The site on the rhodanese domain of human M-phase inducer phosphatase 1 posed a problem of mixed chemistry. A helix crowded with arginines, with a glutamate among them, lay beside a strand bearing hydrophobic side chains. A binder had to cover nonpolar surface while accommodating charges of both signs, which are costly to remove from water.

Target sequence: LIKEFVIIDCRYPYEYEGGHIKGAVNLHMEEEVEDFLLKKPIVPTDGKRVIVVFHCEFSSERGPRMCRYVRERDRLGNEYPKLHYPELYVLKGGYKEFFMKCQSYCE

Starting nanobody (VHH) sequence: QLQLVESGGGLVQAGGSMRLSCAASGFILDDYTGWHRQAPGKQRELVAKILYGTITYDDSVKGRFTISRDNTKNTVYLQMNSLKVEDTAVYYCAADTFIGTRLTDYWGQGTQVTVSS

Structure prediction before any mutation:
Amino acid sequence: LIKEFVIIDCRYPYEYEGGHIKGAVNLHMEEEVEDFLLKKPIVPTDGKRVIVVFHCEFSSERGPRMCRYVRERDRLGNEYPKLHYPELYVLKGGYKEFFMKCQSYCE
Amino acid sequence: QLQLVESGGGLVQAGGSMRLSCAASGFILDDYTGWHRQAPGKQRELVAKILYGTITYDDSVKGRFTISRDNTKNTVYLQMNSLKVEDTAVYYCAADTFIGTRLTDYWGQGTQVTVSS
């Protein structure tokens, strides 16, 4: 299976600027995330699947909340069971855990 | 183990009432939860949903059906009044919940509702 990953860093900009996962997009406001993901949904080429991963510093509050918000808006914009993003994840342990384990993938 | 278990279905005469229950175990009902139904030979359709506190009904059941949630019992209900033969279907409970790190659409096994004339 070939997958396209989109990593959404839900932290405030000052947190993102202090270090983040390579390639992550910093979107900390619901409107920003909706504009990025749902105004013009990402349509992968060649039958690939789009996987969206949300995180914050610990992925206990802001990350999961944003993930649920995207699902809510996706549901409102589609007839059940259709979704633009059926594969939504939260990064376990957030940026803190990822940095400790995978520092070479951070910048 | 994660479960959604529907109950309360059965046979009822037209004009009657019935209350369906859907109890969740292994996770908390809090974001999206809803009732769907599937009549023989038809596609599954939304009946009622709760989405972040907002309740929505299919037009065919407005005024007759009421969805509610009891957080102390982790259970969602569908009160069905003024039942019609057209309401005959298998009724499914559905929820969006995190299973591990993935936000997942989870379903119960369904309960049969049969409305006789």

Every structure and outcome described here was computed, and none was measured. Residues were numbered sequentially along each chain, not by an antibody scheme. Each round made one substitution in the baseline, the best design up to that point.

## Round 1: position 103

The first substitution was leucine 103 to tryptophan, in CDR3. The leucine had rested against the target's Cys67, Arg71 and Leu88, with a backbone hydrogen bond to Leu88. The modelled interface deteriorated, and leucine stayed.

Trp103 kept that bond but touched target Arg68 in place of Cys67, while the binder's Tyr52 lost its hydrogen bond to the Arg68 backbone. The indole was probably too bulky to sit where leucine had.

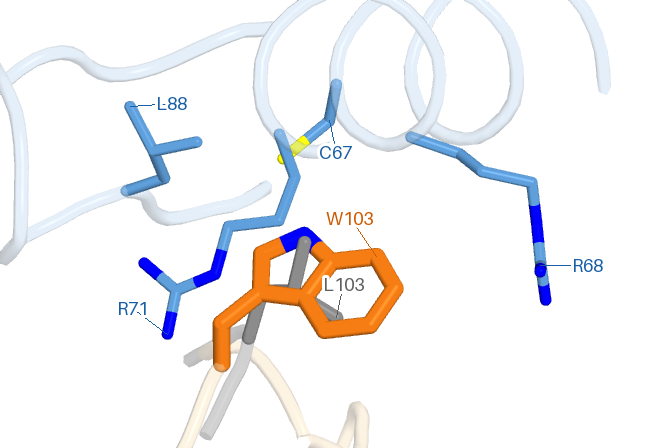
Leucine 103 (gray) to tryptophan (orange), with target Cys67, Arg68, Arg71 and Leu88 in blue. Dashes in these pictures mark polar contacts in a single prediction; the text counts only contacts that most of the models share.

## Round 2: position 33

Threonine 33 to valine replaced a hydroxyl with a methyl at a CDR1 position that had no lasting contact with the target. The modelled interface improved, and this design became the baseline.

Val33 made no lasting contact either, but the nanobody shifted. Its Lys49 formed a salt bridge with target Glu72 and its Tyr52 reached Arg65, while its Leu51 left Glu72 and Leu76 and its His36 left Tyr80. The benefit was presumably indirect, perhaps arising from altered packing within the nanobody.

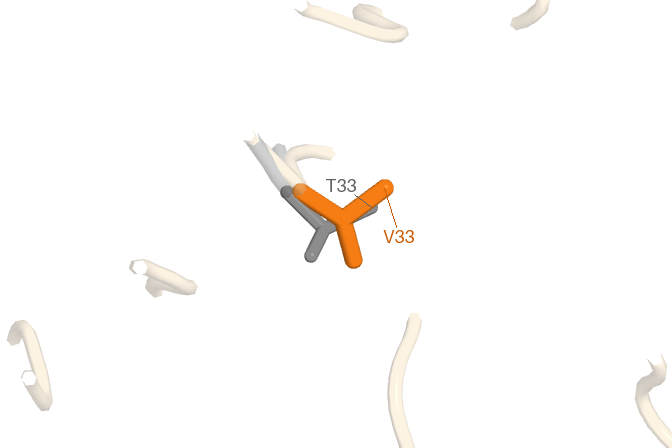
Threonine 33 to valine, with the old binder laid onto the new pose and no target residue near enough to draw.

## Round 3: position 51

In CDR2, leucine 51 to aspartate put a charge where the side chain had only grazed target Arg65 and Arg68. This time the modelled interface deteriorated, so the baseline stood.

Asp51 lay close to the like charge of target Glu72, and the binder's Asp96 lost its salt bridge to Arg68. In this pose, the new carboxylate appeared to meet repulsion without finding a partner.

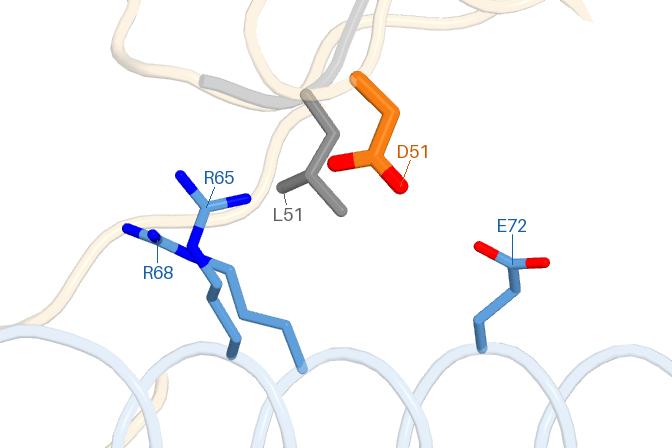
Leucine 51 to aspartate, with target Arg65, Arg68 and Glu72.

## Round 4: position 98

Next came phenylalanine 98 to isoleucine, in CDR3. The ring had covered the target's Pro64, Cys67, Arg68 and Val90. The modelled interface deteriorated, and phenylalanine was retained.

Ile98 touched the same residues except Cys67. A shorter, branched side chain probably filled this largely nonpolar patch less completely than a ring.

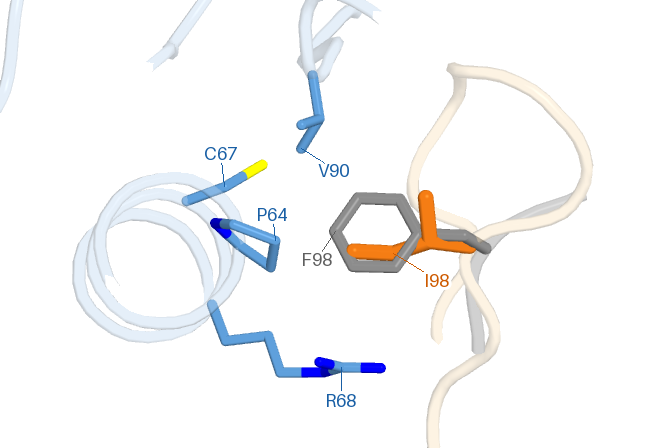
Phenylalanine 98 to isoleucine, with target Pro64, Cys67, Arg68 and Val90.

## Round 5: position 101

Threonine 101 to glycine removed the side chain from a CDR3 residue whose backbone was hydrogen-bonded to that of target Val90. The modelled interface was essentially unchanged, and the baseline kept threonine.

Gly101 made the same bond, which suggested that this position worked mainly through its backbone.

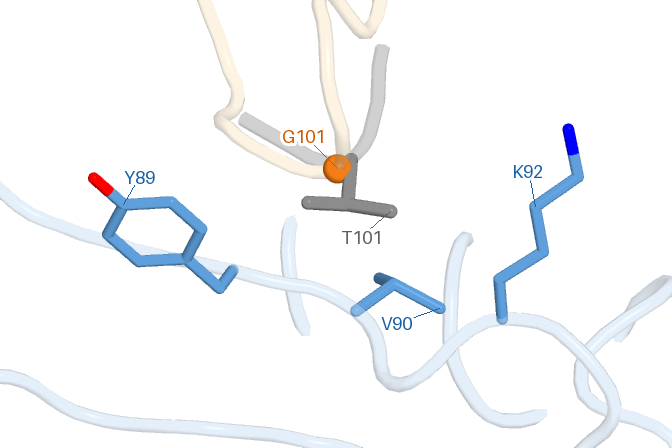
Threonine 101 to glycine, with target Tyr89, Val90 and Lys92.

## Round 6: position 96

Aspartate 96 to tyrosine exchanged a CDR3 acid, which had lain against target Arg68 in a salt bridge, for a neutral ring. The modelled interface improved, and Tyr96 was carried forward with Val33.

The tyrosine spread across target Arg68, Arg71 and Glu72, and its backbone hydrogen-bonded to Arg68. The binder's Tyr32 also came against Arg68 and Glu72, hydrogen-bonding to the latter, although its Asp31 lost a salt bridge to Arg68. Arginine and glutamate have nonpolar stems on which a ring can rest, and this broader coverage probably outweighed the lost charge pairs.

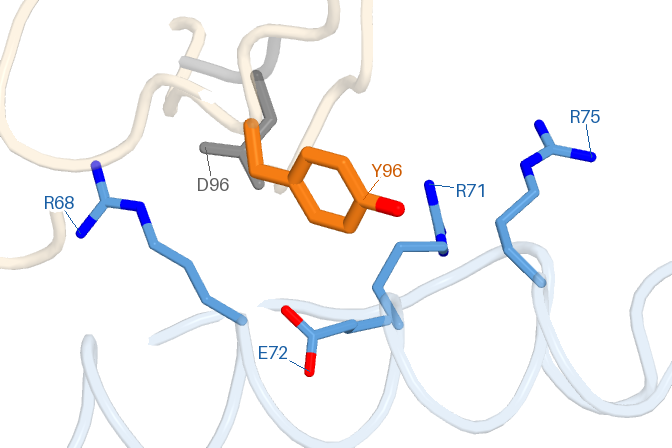
Aspartate 96 to tyrosine, with target Arg68, Arg71, Glu72 and Arg75.

## Round 7: position 102

Arginine 102 to lysine preserved a positive charge in CDR3. The arginine had leaned on target Tyr89 and hydrogen-bonded to the backbone of Pro86. Little changed in the modelled interface, so arginine remained.

Lys102 kept the Tyr89 contact without the hydrogen bond, implying that the bond contributed little.

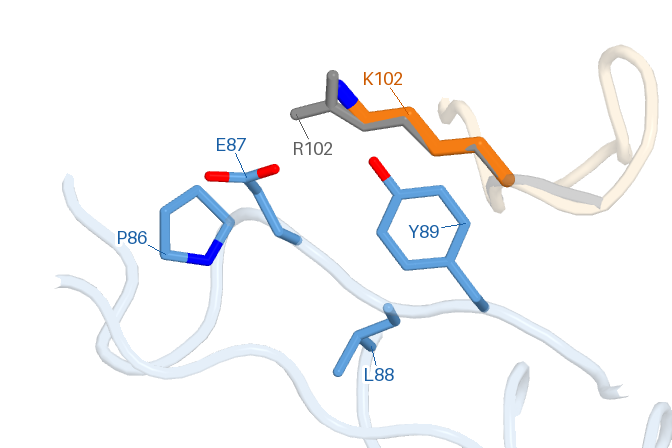
Arginine 102 to lysine, with target Pro86, Glu87, Leu88 and Tyr89.

## Round 8: position 51

Leucine 51 to aspartate was tried again, now in the baseline containing Tyr96. The leucine still only brushed target Arg65 and Arg68. The modelled interface improved, and Asp51 joined the baseline.

Here Asp51 formed a salt bridge with target Arg68. The binder's Asp31 regained its own bridge to that arginine, while its Asp30 lost one and its Tyr52 lost contacts with Arg65 and Arg68. Only position 96 distinguished this design from the one in round 3. Replacing Asp96 may have freed Arg68 from a competing acid, or the tyrosine may have positioned it for Asp51.

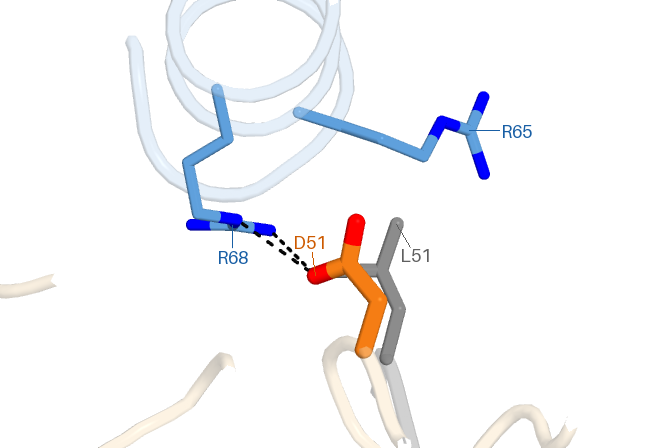
Leucine 51 to aspartate, with target Arg65 and Arg68.

## Round 9: position 102

Arginine 102 to lysine was repeated with Asp51 present. The arginine had still been touching target Tyr89 and bonding to the Pro86 backbone. The modelled interface held about level, and the substitution was not adopted.

Lys102 lay against target Glu87 and Tyr89. The two basic residues thus seemed interchangeable in both backgrounds.

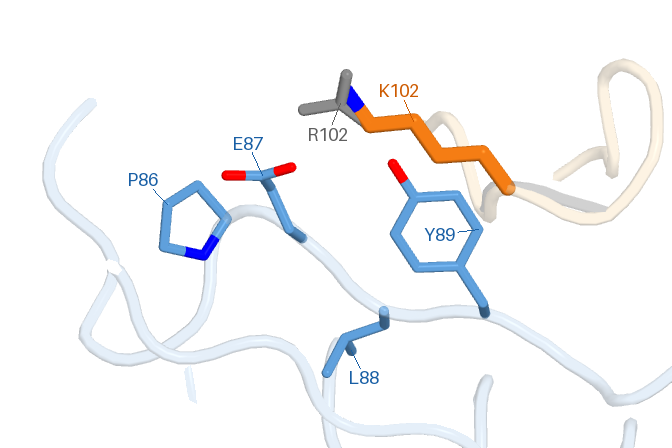
Arginine 102 to lysine, beside target Pro86, Glu87, Leu88 and Tyr89.

## Round 10: position 32

Tyrosine 32 to lysine altered a CDR1 residue that had contacted target Arg68 and Glu72 and hydrogen-bonded to the glutamate. The modelled interface neither improved nor deteriorated appreciably, leaving tyrosine in place.

Lys32 formed a salt bridge with Glu72, lay along Arg68 and hydrogen-bonded to its backbone. One way of engaging this pair of target residues had apparently been traded for another of similar value.

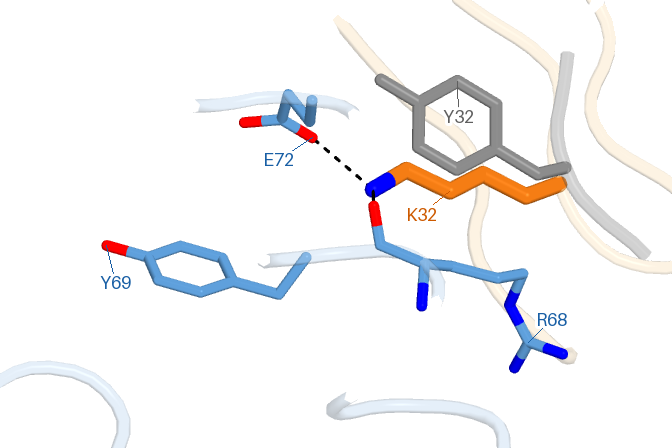
Tyrosine 32 to lysine, with target Arg68, Tyr69 and Glu72.

## Round 11: position 51

Aspartate 51 to tyrosine placed a ring where the CDR2 acid had paired with target Arg68. With it the modelled interface deteriorated, and the baseline kept aspartate.

Tyr51 touched target Arg65 and Arg68 and hydrogen-bonded to the Arg65 backbone. However, the salt bridges from binder positions 51 and 31 to Arg68 disappeared, with only one from Asp30 returning. The added packing probably failed to repay the loss of a well-placed charge.

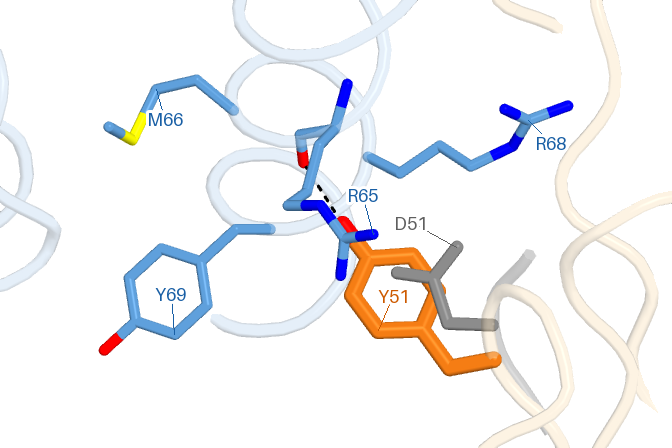
Aspartate 51 to tyrosine, with target Arg65, Met66, Arg68 and Tyr69.

## Round 12: position 105

Aspartate 105 to tryptophan changed a CDR3 residue that had rested on target Arg71 and formed salt bridges with both Arg71 and Arg75. The modelled interface deteriorated sharply, and the substitution was dropped.

The nanobody could no longer be placed reliably on the target, so no new contacts could be read. Depriving two arginines of their counter-charge while adding a bulky indole was a plausible cause, but the two effects could not be separated.

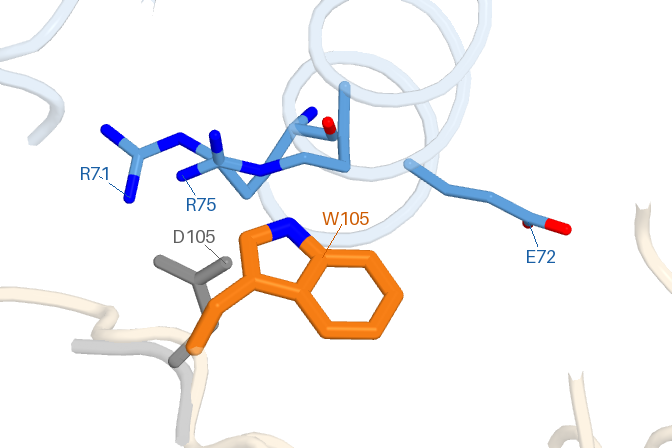
Aspartate 105 to tryptophan, with target Arg71, Glu72 and Arg75.

## Round 13: position 98

Phenylalanine 98 to tyrosine added a hydroxyl to the CDR3 ring, which by then sat on target Pro64, Cys67 and Val90. The modelled interface stayed much the same, and phenylalanine remained.

Tyr98 preserved these contacts and hydrogen-bonded to the Pro64 backbone, without evident benefit. Together with the isoleucine result, this suggested that the ring was what mattered.

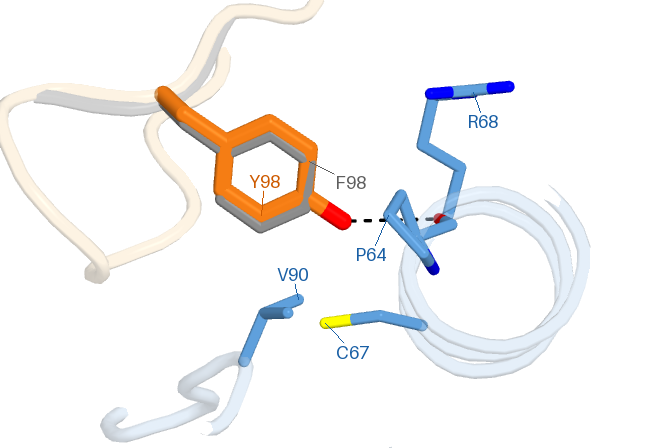
Phenylalanine 98 to tyrosine, with target Pro64, Cys67, Arg68 and Val90.

## Round 14: position 102

Arginine 102 to tyrosine put a neutral aromatic in place of the CDR3 residue that had met target Tyr89 and the Pro86 backbone. A slight deterioration of the modelled interface followed, and arginine was kept.

Tyr102 reproduced both interactions, so its own contacts did not explain the result. Elsewhere some contacts were gained, but the binder's Asp31 lost its salt bridge to target Arg68 and its Trp107 left Tyr80. Those losses, or the missing charge that lysine had preserved, may have contributed.

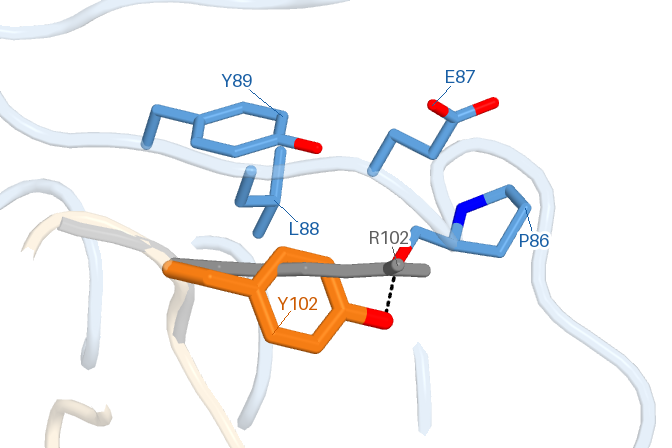
Arginine 102 to tyrosine, with target Pro86, Glu87, Leu88 and Tyr89.

## The resulting design

The best design was the baseline set in round 8, combining threonine 33 to valine, aspartate 96 to tyrosine and leucine 51 to aspartate. Its modelled interface was greatly improved over the starting one and was predicted with confidence.

Final sequence: QLQLVESGGGLVQAGGSMRLSCAASGFILDDYVGWHRQAPGKQRELVAKIDYGTITYDDSVKGRFTISRDNTKNTVYLQMNSLKVEDTAVYYCAAYTFIGTRLTDYWGQGTQVTVSS

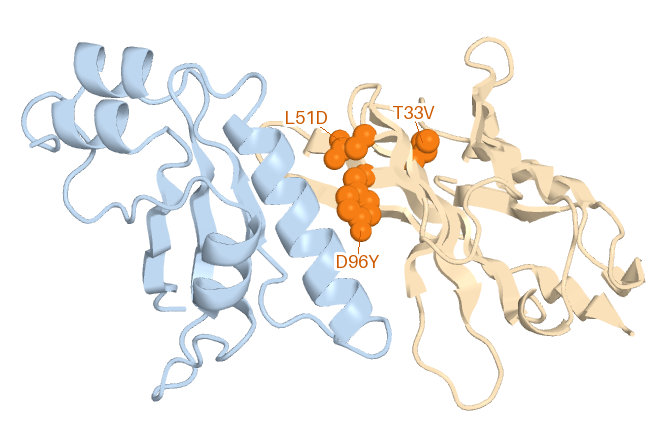
The whole final complex, with the target pale blue, the binder pale orange and the side chains that differ from the start as orange spheres.

## What the target wanted

The predictions favored a CDR3 that spanned the target's strand and helix. Binder positions 101 and 103 made backbone hydrogen bonds to target Val90 and Leu88, while an aromatic ring at 98 and a leucine at 103 covered the patch around target Cys67. Along the helix, they favored a tyrosine at 96 lying across the charged side chains, with Asp105 facing target Arg71 and Arg75, and Asp31 and Asp51 facing target Arg68. The binder's Lys49, with either tyrosine or lysine at 32, met target Glu72, and valine was preferred at 33 without any steady contact.

The models tolerated glycine at 101 and lysine at 102. They disfavored tryptophan at 103, isoleucine at 98, tyrosine in place of the paired acid at 51 and, most strongly, tryptophan in place of Asp105. They also argued against adding acids merely because the site was rich in arginine: aspartate at 51 was favored only alongside Tyr96, when it paired with target Arg68 instead of lying next to Glu72.